The target is a PPC domain-containing protein from Archaea.

Target sequence: MISDIEKNYIVVKLEKGDDVGESISQVLDDYGIFSGLIEYGIGMIRDLEVGYWNGKEYEKAKLQMPGEVVSFHGTISSNEPRLHIHTSVAISDHSVKGGHFFSGTADPLMEIHILRLEEVVLKRELNPNSGLKELTFD

Starting minibinder: PPPTPEERRALKARIKALRKAIIDLADEQAGRARESGVPFRRANMPPEERAEISSLRRQLAEAEERLAQ

In silico complex, binder last:
């Protein structure tokens, strides 16, 4: 994994075999990102795990073969869970599958653009009415 | 005992200052890596720079834990 920064814009290249979630978390630590946006991701992900919220729990699906990333975006919060990411990937027949991102491995690569927020503080708090850890501002 | 309203304000100010210090140090480190002609990689960070970041992160975690009480 390699990265660079211009002002508050971080460009990240994940290499073959890099765990997407762990690699992003390392970038957050490396650049002091407590709040931010995943503006986009492109490339390919294998062993993708996504979820669908059914009102009570996430119904998970796993895609073992590499998929072409059509969308990859979300928010970064100062507390756990730090990442809230939705993604969609195209598979070999060009059908698209996606959902709430849980895990995946870059193969052969991913390119991710992150915006660091210095003044706005994003947090996650459980809302018992939804059962979700919802975005709040500090 | 939980922090008082005044202690909470002081903790919030300290947390903001620690986050700023971590950001400033990260920008300094990225600038030095760029001057050396290499992309920023954590593996290339000198041990003293890693220790400085780790110290600030410990102080931040302690302040956040105190504020949550």
């Amino acid at each position: 994994m390699i990265s660079d920064i211009e002002k508050n814009y971080i460009v990240v290249k994940l290499e073959k075999g890099d765990d997407v979630g762990e690699s992003i978390s390392q970038v957050l630590d490396d650049y002091g990102i407590f709040s931010g946006l995943i503006e986009y991701g492109i490339g390919m992900i294998r062993d993708l795990e996504v979820g669908y919220w059914n009102g009570k729990e996430y119904e998970k699906a796993k895609l073992q073969m590499p998929g072409e990333v059509v969308s990859f975006h979300g928010t970064i919060s100062s507390n756990e869970p730090r990442l809230h990411i939705h993604t969609s990937v195209a598979i070999s027949d060009h059908s698209v599958k996606g959902g709430h991102f849980f895990s995946g491995t870059a193969d052969p690569l991913m390119e991710i653009h992150i915006l660091r927020l210095e003044e706005v503080v994003l947090k996650r708090e459980l809302n018992p009415n939804s059962g979700l850890k919802e975005l709040t501002f500090d | 005992p939980p922090p008082t309203p005044e202690e909470r304000r002081a903790l919030k100010a300290r947390i903001k200052a620690l986050r700023k210090a971590i950001i400033d140090l990260a920008d300094e480190q990225a600038g030095r890596a760029r001057e050396s002609g290499v992309p920023f990689r954590r593996a290339n960070m000198p041990p003293e720079e890693r220790a400085e970041i780790s110290s600030l992160r410990r102080q931040l975690a302690e302040a956040e834990e105190r504020l949550a009480q």

Nothing here rests on binding measurements: every structure and outcome is a prediction.

What does the binder edit A26->Q do? A26, in helix 1, rests against target Y31.

Result: It is predicted to be very damaging. Glutamine trades that contact for hydrogen bonds to the target backbone at D29 and G32. These apparently cannot pay for fitting a longer side chain into a tight spot.

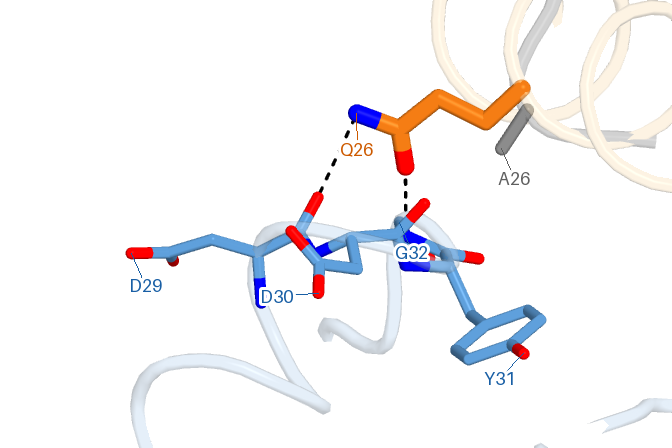
A26->Q near target D29, D30, Y31 and G32, with the old side chain gray, the new one orange and target residues blue. Dashes in these pictures mark polar contacts in a single prediction; the text follows the consensus of the predictions, so the two can differ.

How does I23->W fare? In the starting binder, this helix 1 isoleucine touches target G32, R116 and E118.

Result: The edit is expected to hurt. Tryptophan reaches target I5, I10, Y31, I33 and R116, but binder R41 loses its hydrogen bond to target M1. The large ring may shift how the binder sits.

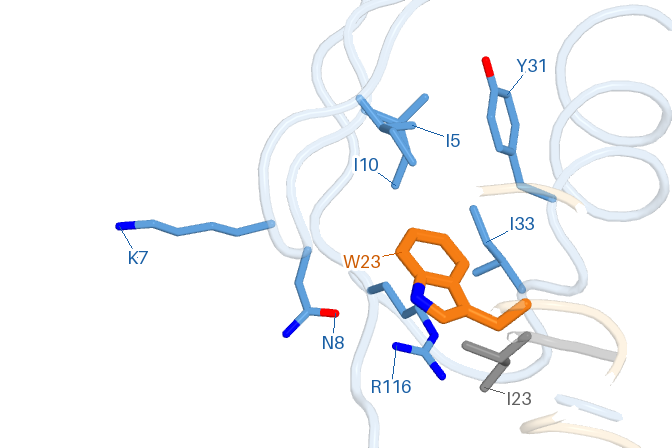
I23->W among target I5, I10, Y31, I33 and R116.

What about A10->R with A26->S? Both lie in helix 1, where A10 has no lasting target contact and A26 meets target Y31.

Result: The pair is predicted to be advantageous, and this becomes the best design so far. Serine keeps the Y31 contact and hydrogen-bonds to the backbone of target D30, while the backbone of binder R42 also bonds to D30. Binder R10 finds no steady partner, but neither edit can be credited alone.

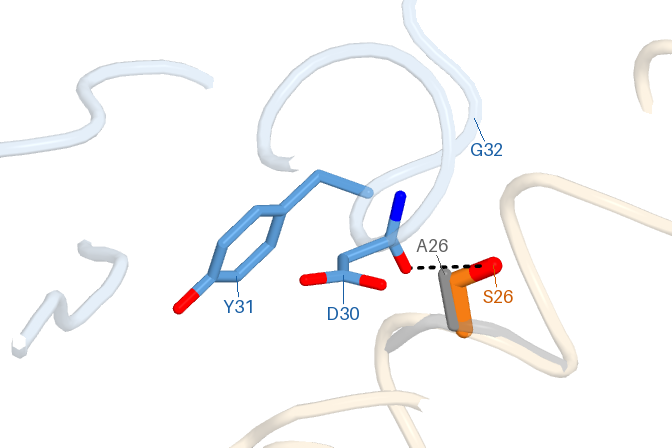
A26->S beside target D30, Y31 and G32.

What happens on adding I23->N and F40->V? I23 lies against target R116 and E118, and F40, in the binder's loop, against target D30 and Y31.

Result: This is expected to hurt badly, and the binder can no longer be placed reliably. Both edits remove nonpolar surface, a plausible cause, though there are no dependable contacts to check.

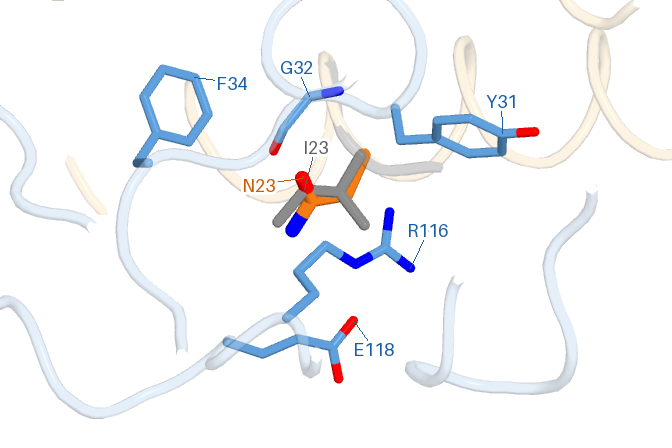
I23->N with target G32, F34, R116 and E118.

And I23->D with R41->N? I23 touches target R116 and E118, while loop residue R41 hydrogen-bonds to the backbone of target M1.

Result: The combination is predicted to be severely damaging, leaving the binding geometry uncertain. Aspartate might be repelled by target E118, and asparagine may be too short to replace arginine.

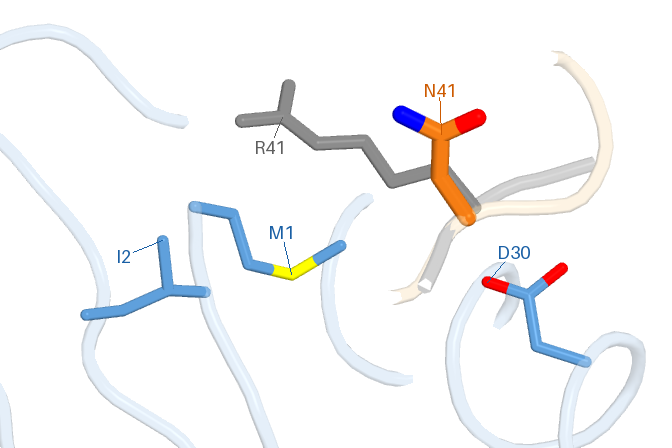
R41->N, laid onto the earlier design's pose, near target M1, I2 and D30.

What do R34->L and R42->L do together? R34, in helix 1, forms a salt bridge with target D4 and a hydrogen bond to the backbone of target I5. Loop residue R42 bonds to target D30 through its own backbone.

Result: They are expected to hurt. Binder L42 keeps the backbone bond and leans on D30, but L34 only grazes D4. The likelier cost is at position 34, since leucine's side chain offers neither charge nor hydrogen bonds.

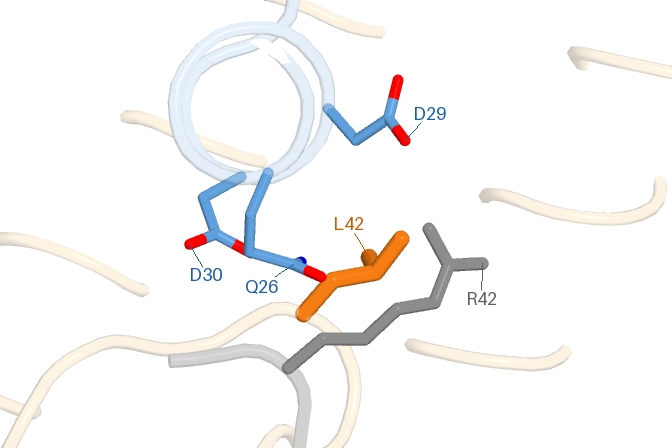
R42->L beside target Q26, D29 and D30.

How about R19->Y with I23->N? Along helix 1, R19 lies against target F34, and I23 against target R116 and E118.

Result: These edits are predicted to be highly damaging, and no trustworthy arrangement of the complex emerges. Every design with a small polar residue at binder position 23 has ended this way, which casts suspicion on that change, although each carries a second edit.

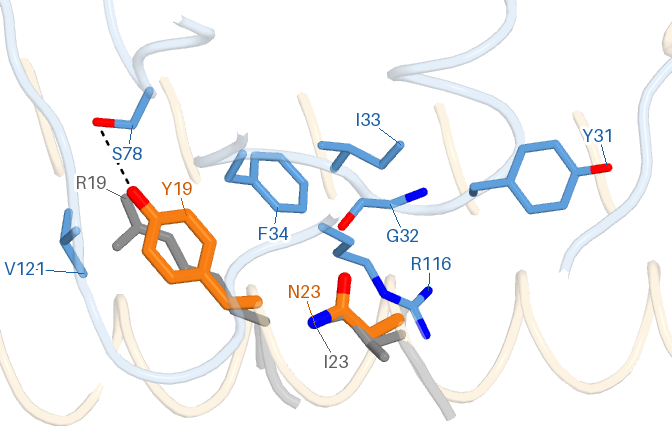
R19->Y and I23->N near target Y31, F34, S78, R116 and V121.

What does I23->W do now that the binder carries R10 and S26? Here the isoleucine contacts target R116 and E118.

Result: It is expected to hurt a great deal. The ring now settles against target N8, R116, L117 and E118, and binder R19 ends up near the like charge of target K123. Tryptophan loses in both backgrounds, suggesting that it is too bulky for this site.

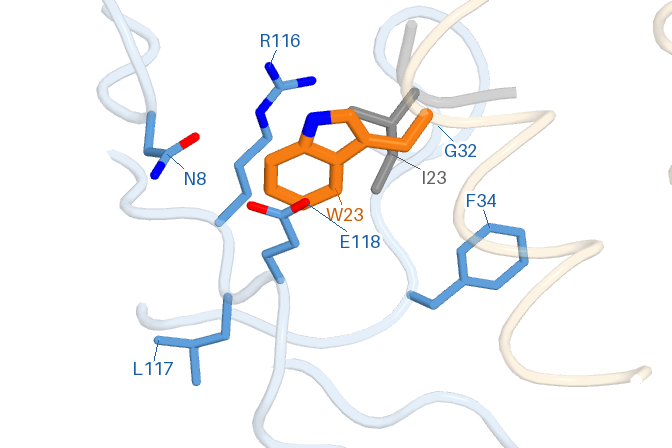
I23->W among target N8, R116, L117 and E118.

What comes of K16->Y and F40->K? K16, in helix 1, makes a salt bridge with target E119, and F40 covers target D30 and Y31.

Result: The pair is predicted to be very damaging. Tyrosine merely brushes E119. Binder K40 still touches Y31 and bonds to the target backbone at S3 and D30, while its neighbors change partners: R41 gains a salt bridge with target E15, and R42 loses its bond to D30. The new contacts seem not to make up for the original charge pair and aromatic ring.

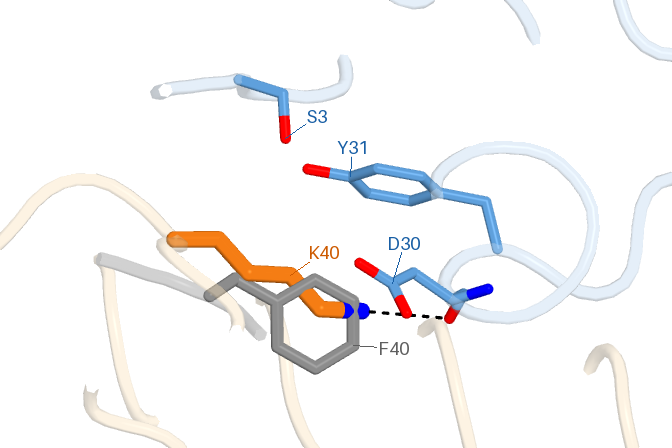
F40->K with target S3, D30 and Y31.

What if the edits are R34->M and R42->K? R34 engages target D4 and I5, and the backbone of R42 bonds to target D30.

Result: This is expected to hurt substantially. Methionine hardly reaches D4, and lysine only skims target Q26 and D30. Losing polar links at both sites probably matters, even though position 42 stays positive.

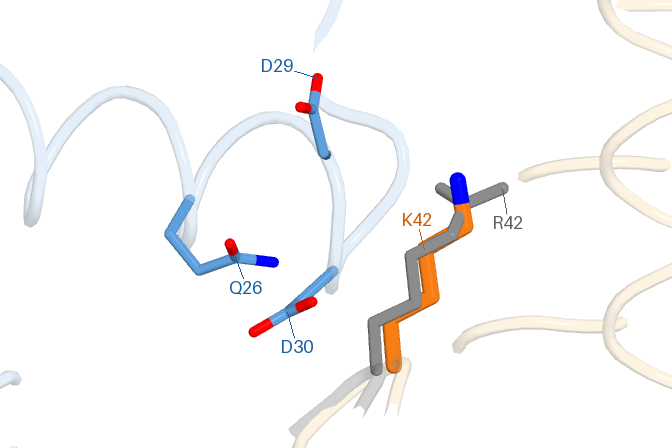
R42->K near target Q26, D29 and D30.

How does R57->Y fare on its own? R57, in helix 2, hydrogen-bonds to the backbone of target D29.

Result: The edit is expected to help, and it joins R10 and S26 in the best design so far. Tyrosine preserves the hydrogen bond and adds contact with target F34. It likely suits this spot because its hydroxyl can satisfy the backbone while its ring covers a hydrophobic neighbor.

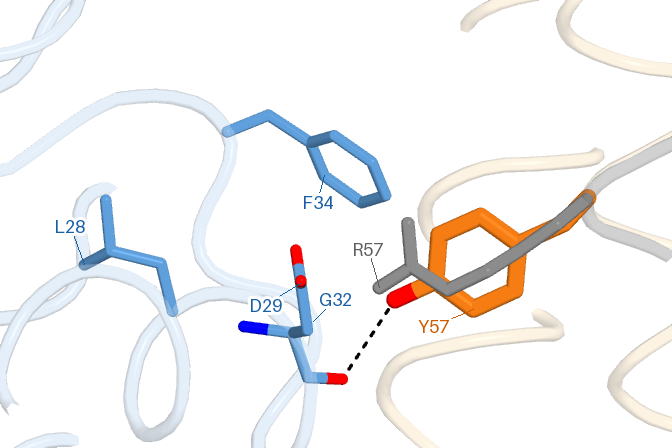
R57->Y beside target L28, D29, G32 and F34.

What follows from R19->M with R42->N? R19 rests on target F34, and R42 has its backbone bond to target D30.

Result: Together they are predicted to be strongly damaging. Yet methionine touches target F34 and V121, asparagine keeps the D30 bond and adds one to the backbone of target D29, and binder E64 pairs with target K123. The contacts do not explain this loss.

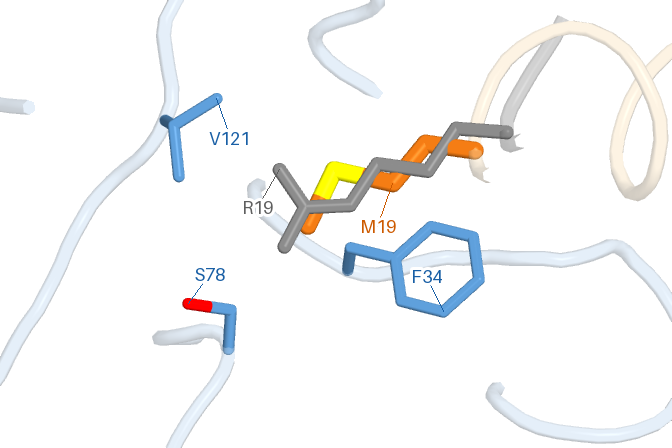
R19->M with target F34, S78 and V121.

What about P1->G with S26->A? P1, at the binder's tip, has no steady contact with the target. S26 touches target Y31, though in the best design so far it shows no hydrogen bond to target D30.

Result: The change is predicted to be advantageous, and both edits are carried forward. Alanine keeps the Y31 contact, binder I23 regains contact with target G32, and glycine has no lasting partner. A serine hydroxyl without its bond may offer little over alanine, but the two edits' effects cannot be separated.

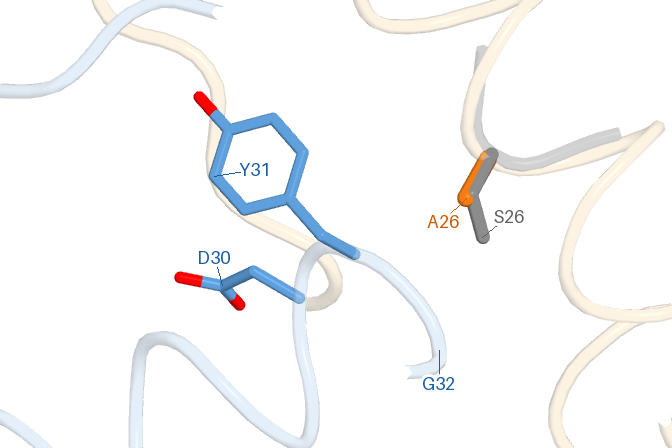
S26->A beside target D30, Y31 and G32.

What do the ring swaps F40->H and Y57->F do? F40 sits against target D30 and Y31. Y57 bonds to the backbone of target D29 and touches target F34.

Result: They are expected to hurt considerably. Histidine keeps both neighbors and adds a bond to the D30 backbone, although binder R42 stops leaning on D30. Phenylalanine retains F34 but loses the D29 bond. The missing hydroxyl, the more polar loop ring, or both could be responsible.

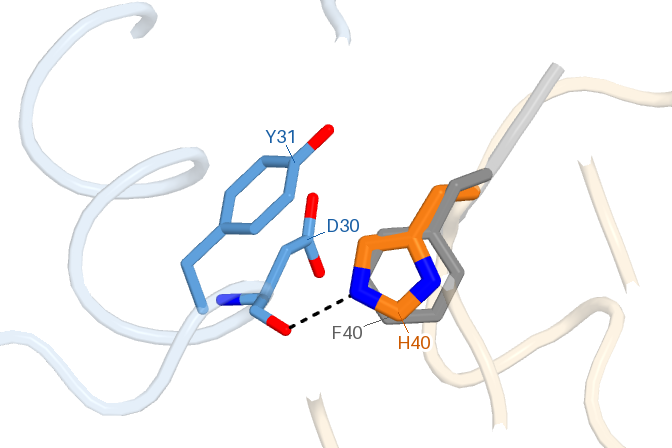
F40->H against target D30 and Y31.

How does the binder take R19->V with A26->H? The old residues touch target F34 and Y31, respectively.

Result: The pair is predicted to be severely damaging, with no convincing placement on the target. Histidine may crowd position 26, as glutamine seemed to, and valine is both shorter than arginine and less comfortable in a helix.

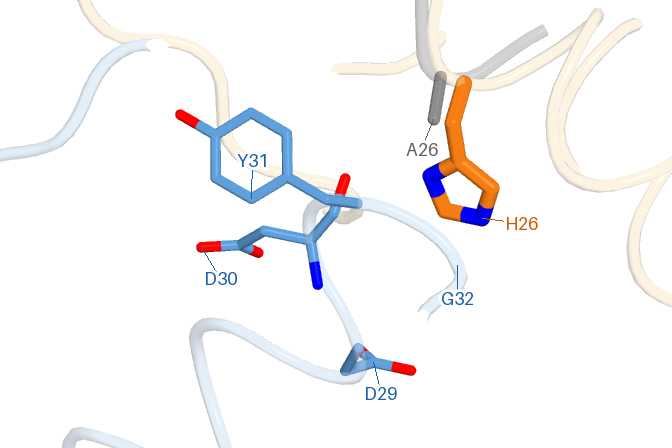
A26->H near target D29, D30, Y31 and G32.

What is the effect of R34->M and R41->F? R34 links to target D4 and I5, while R41 lies along target M1 and bonds to its backbone.

Result: These edits are expected to hurt greatly. Neither new side chain holds a steady target contact. Binder I23 also loses target R116, and binder R42 its bond to target D30. The arginines may therefore help position the wider interface by holding the target's N-terminal segment.

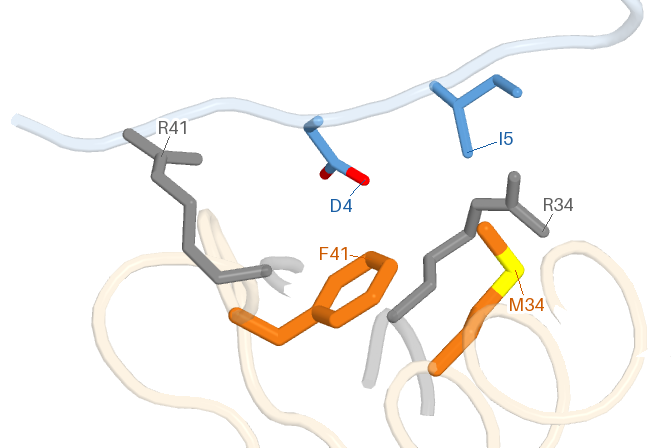
R34->M and R41->F near target D4 and I5, with the old binder laid onto the new pose.

What happens with R41->A and Y57->H? R41 holds target M1, and Y57 spans target D29 and F34.

Result: This is predicted to be very damaging. Histidine keeps both the D29 backbone bond and the F34 contact, whereas alanine loses M1 and makes only glancing contact with target D30. That points toward position 41, though histidine may also be a poorer cover for F34.

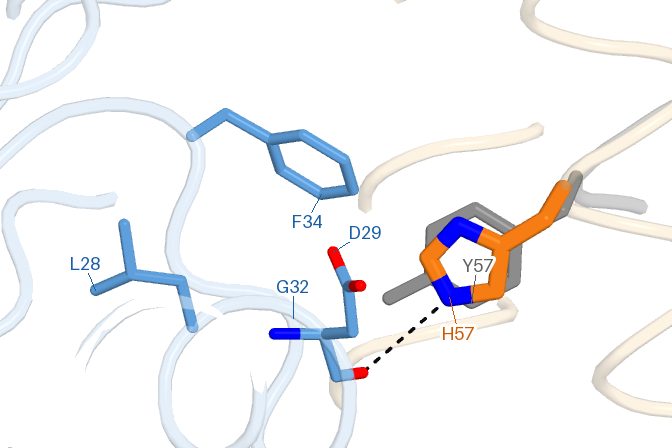
Y57->H beside target L28, D29, G32 and F34.

The best design overall differs from the start by P1->G, A10->R and R57->Y. It ranks far above the starting binder in the predictions, and its interface is modelled with confidence.

Final sequence: GPPTPEERRRLKARIKALRKAIIDLADEQAGRARESGVPFRRANMPPEERAEISSLYRQLAEAEERLAQ

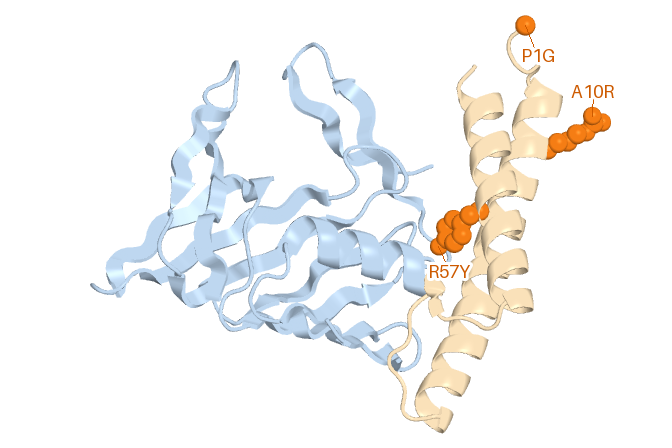
The final complex, with the target pale blue, the binder pale orange and the side chains that differ from the start as orange spheres.

So what does this target want from a binder? The predictions favor covering target F34 with binder R19, I22, L60 and Y57. Tyrosine at 57, which also hydrogen-bonds to the backbone of target D29, is the only edit to improve a design on its own. Around target Y31 and G32, they favor a small binder residue at 26, alanine or serine, a medium-sized hydrophobic one at 23, such as isoleucine, and phenylalanine at 40.

Polar links surround this core. Binder K12, K16, D27 and R34 form salt bridges with target D138, E119, R116 and D4, respectively. Binder R34 and R41 also reach the target backbone at I5 and M1, and the backbone of binder R42 bonds to target D30.

The predictions argue against tryptophan at binder position 23 and glutamine at 26. With less certainty, because the edits come in pairs, they also disfavor small polar residues at 23, histidine at 26, dropping the hydroxyl at 57, and replacing binder K16, F40 or the arginines at 19, 34, 41 and 42. Added contacts alone are a poor guide, as several designs gain them and still rank lower.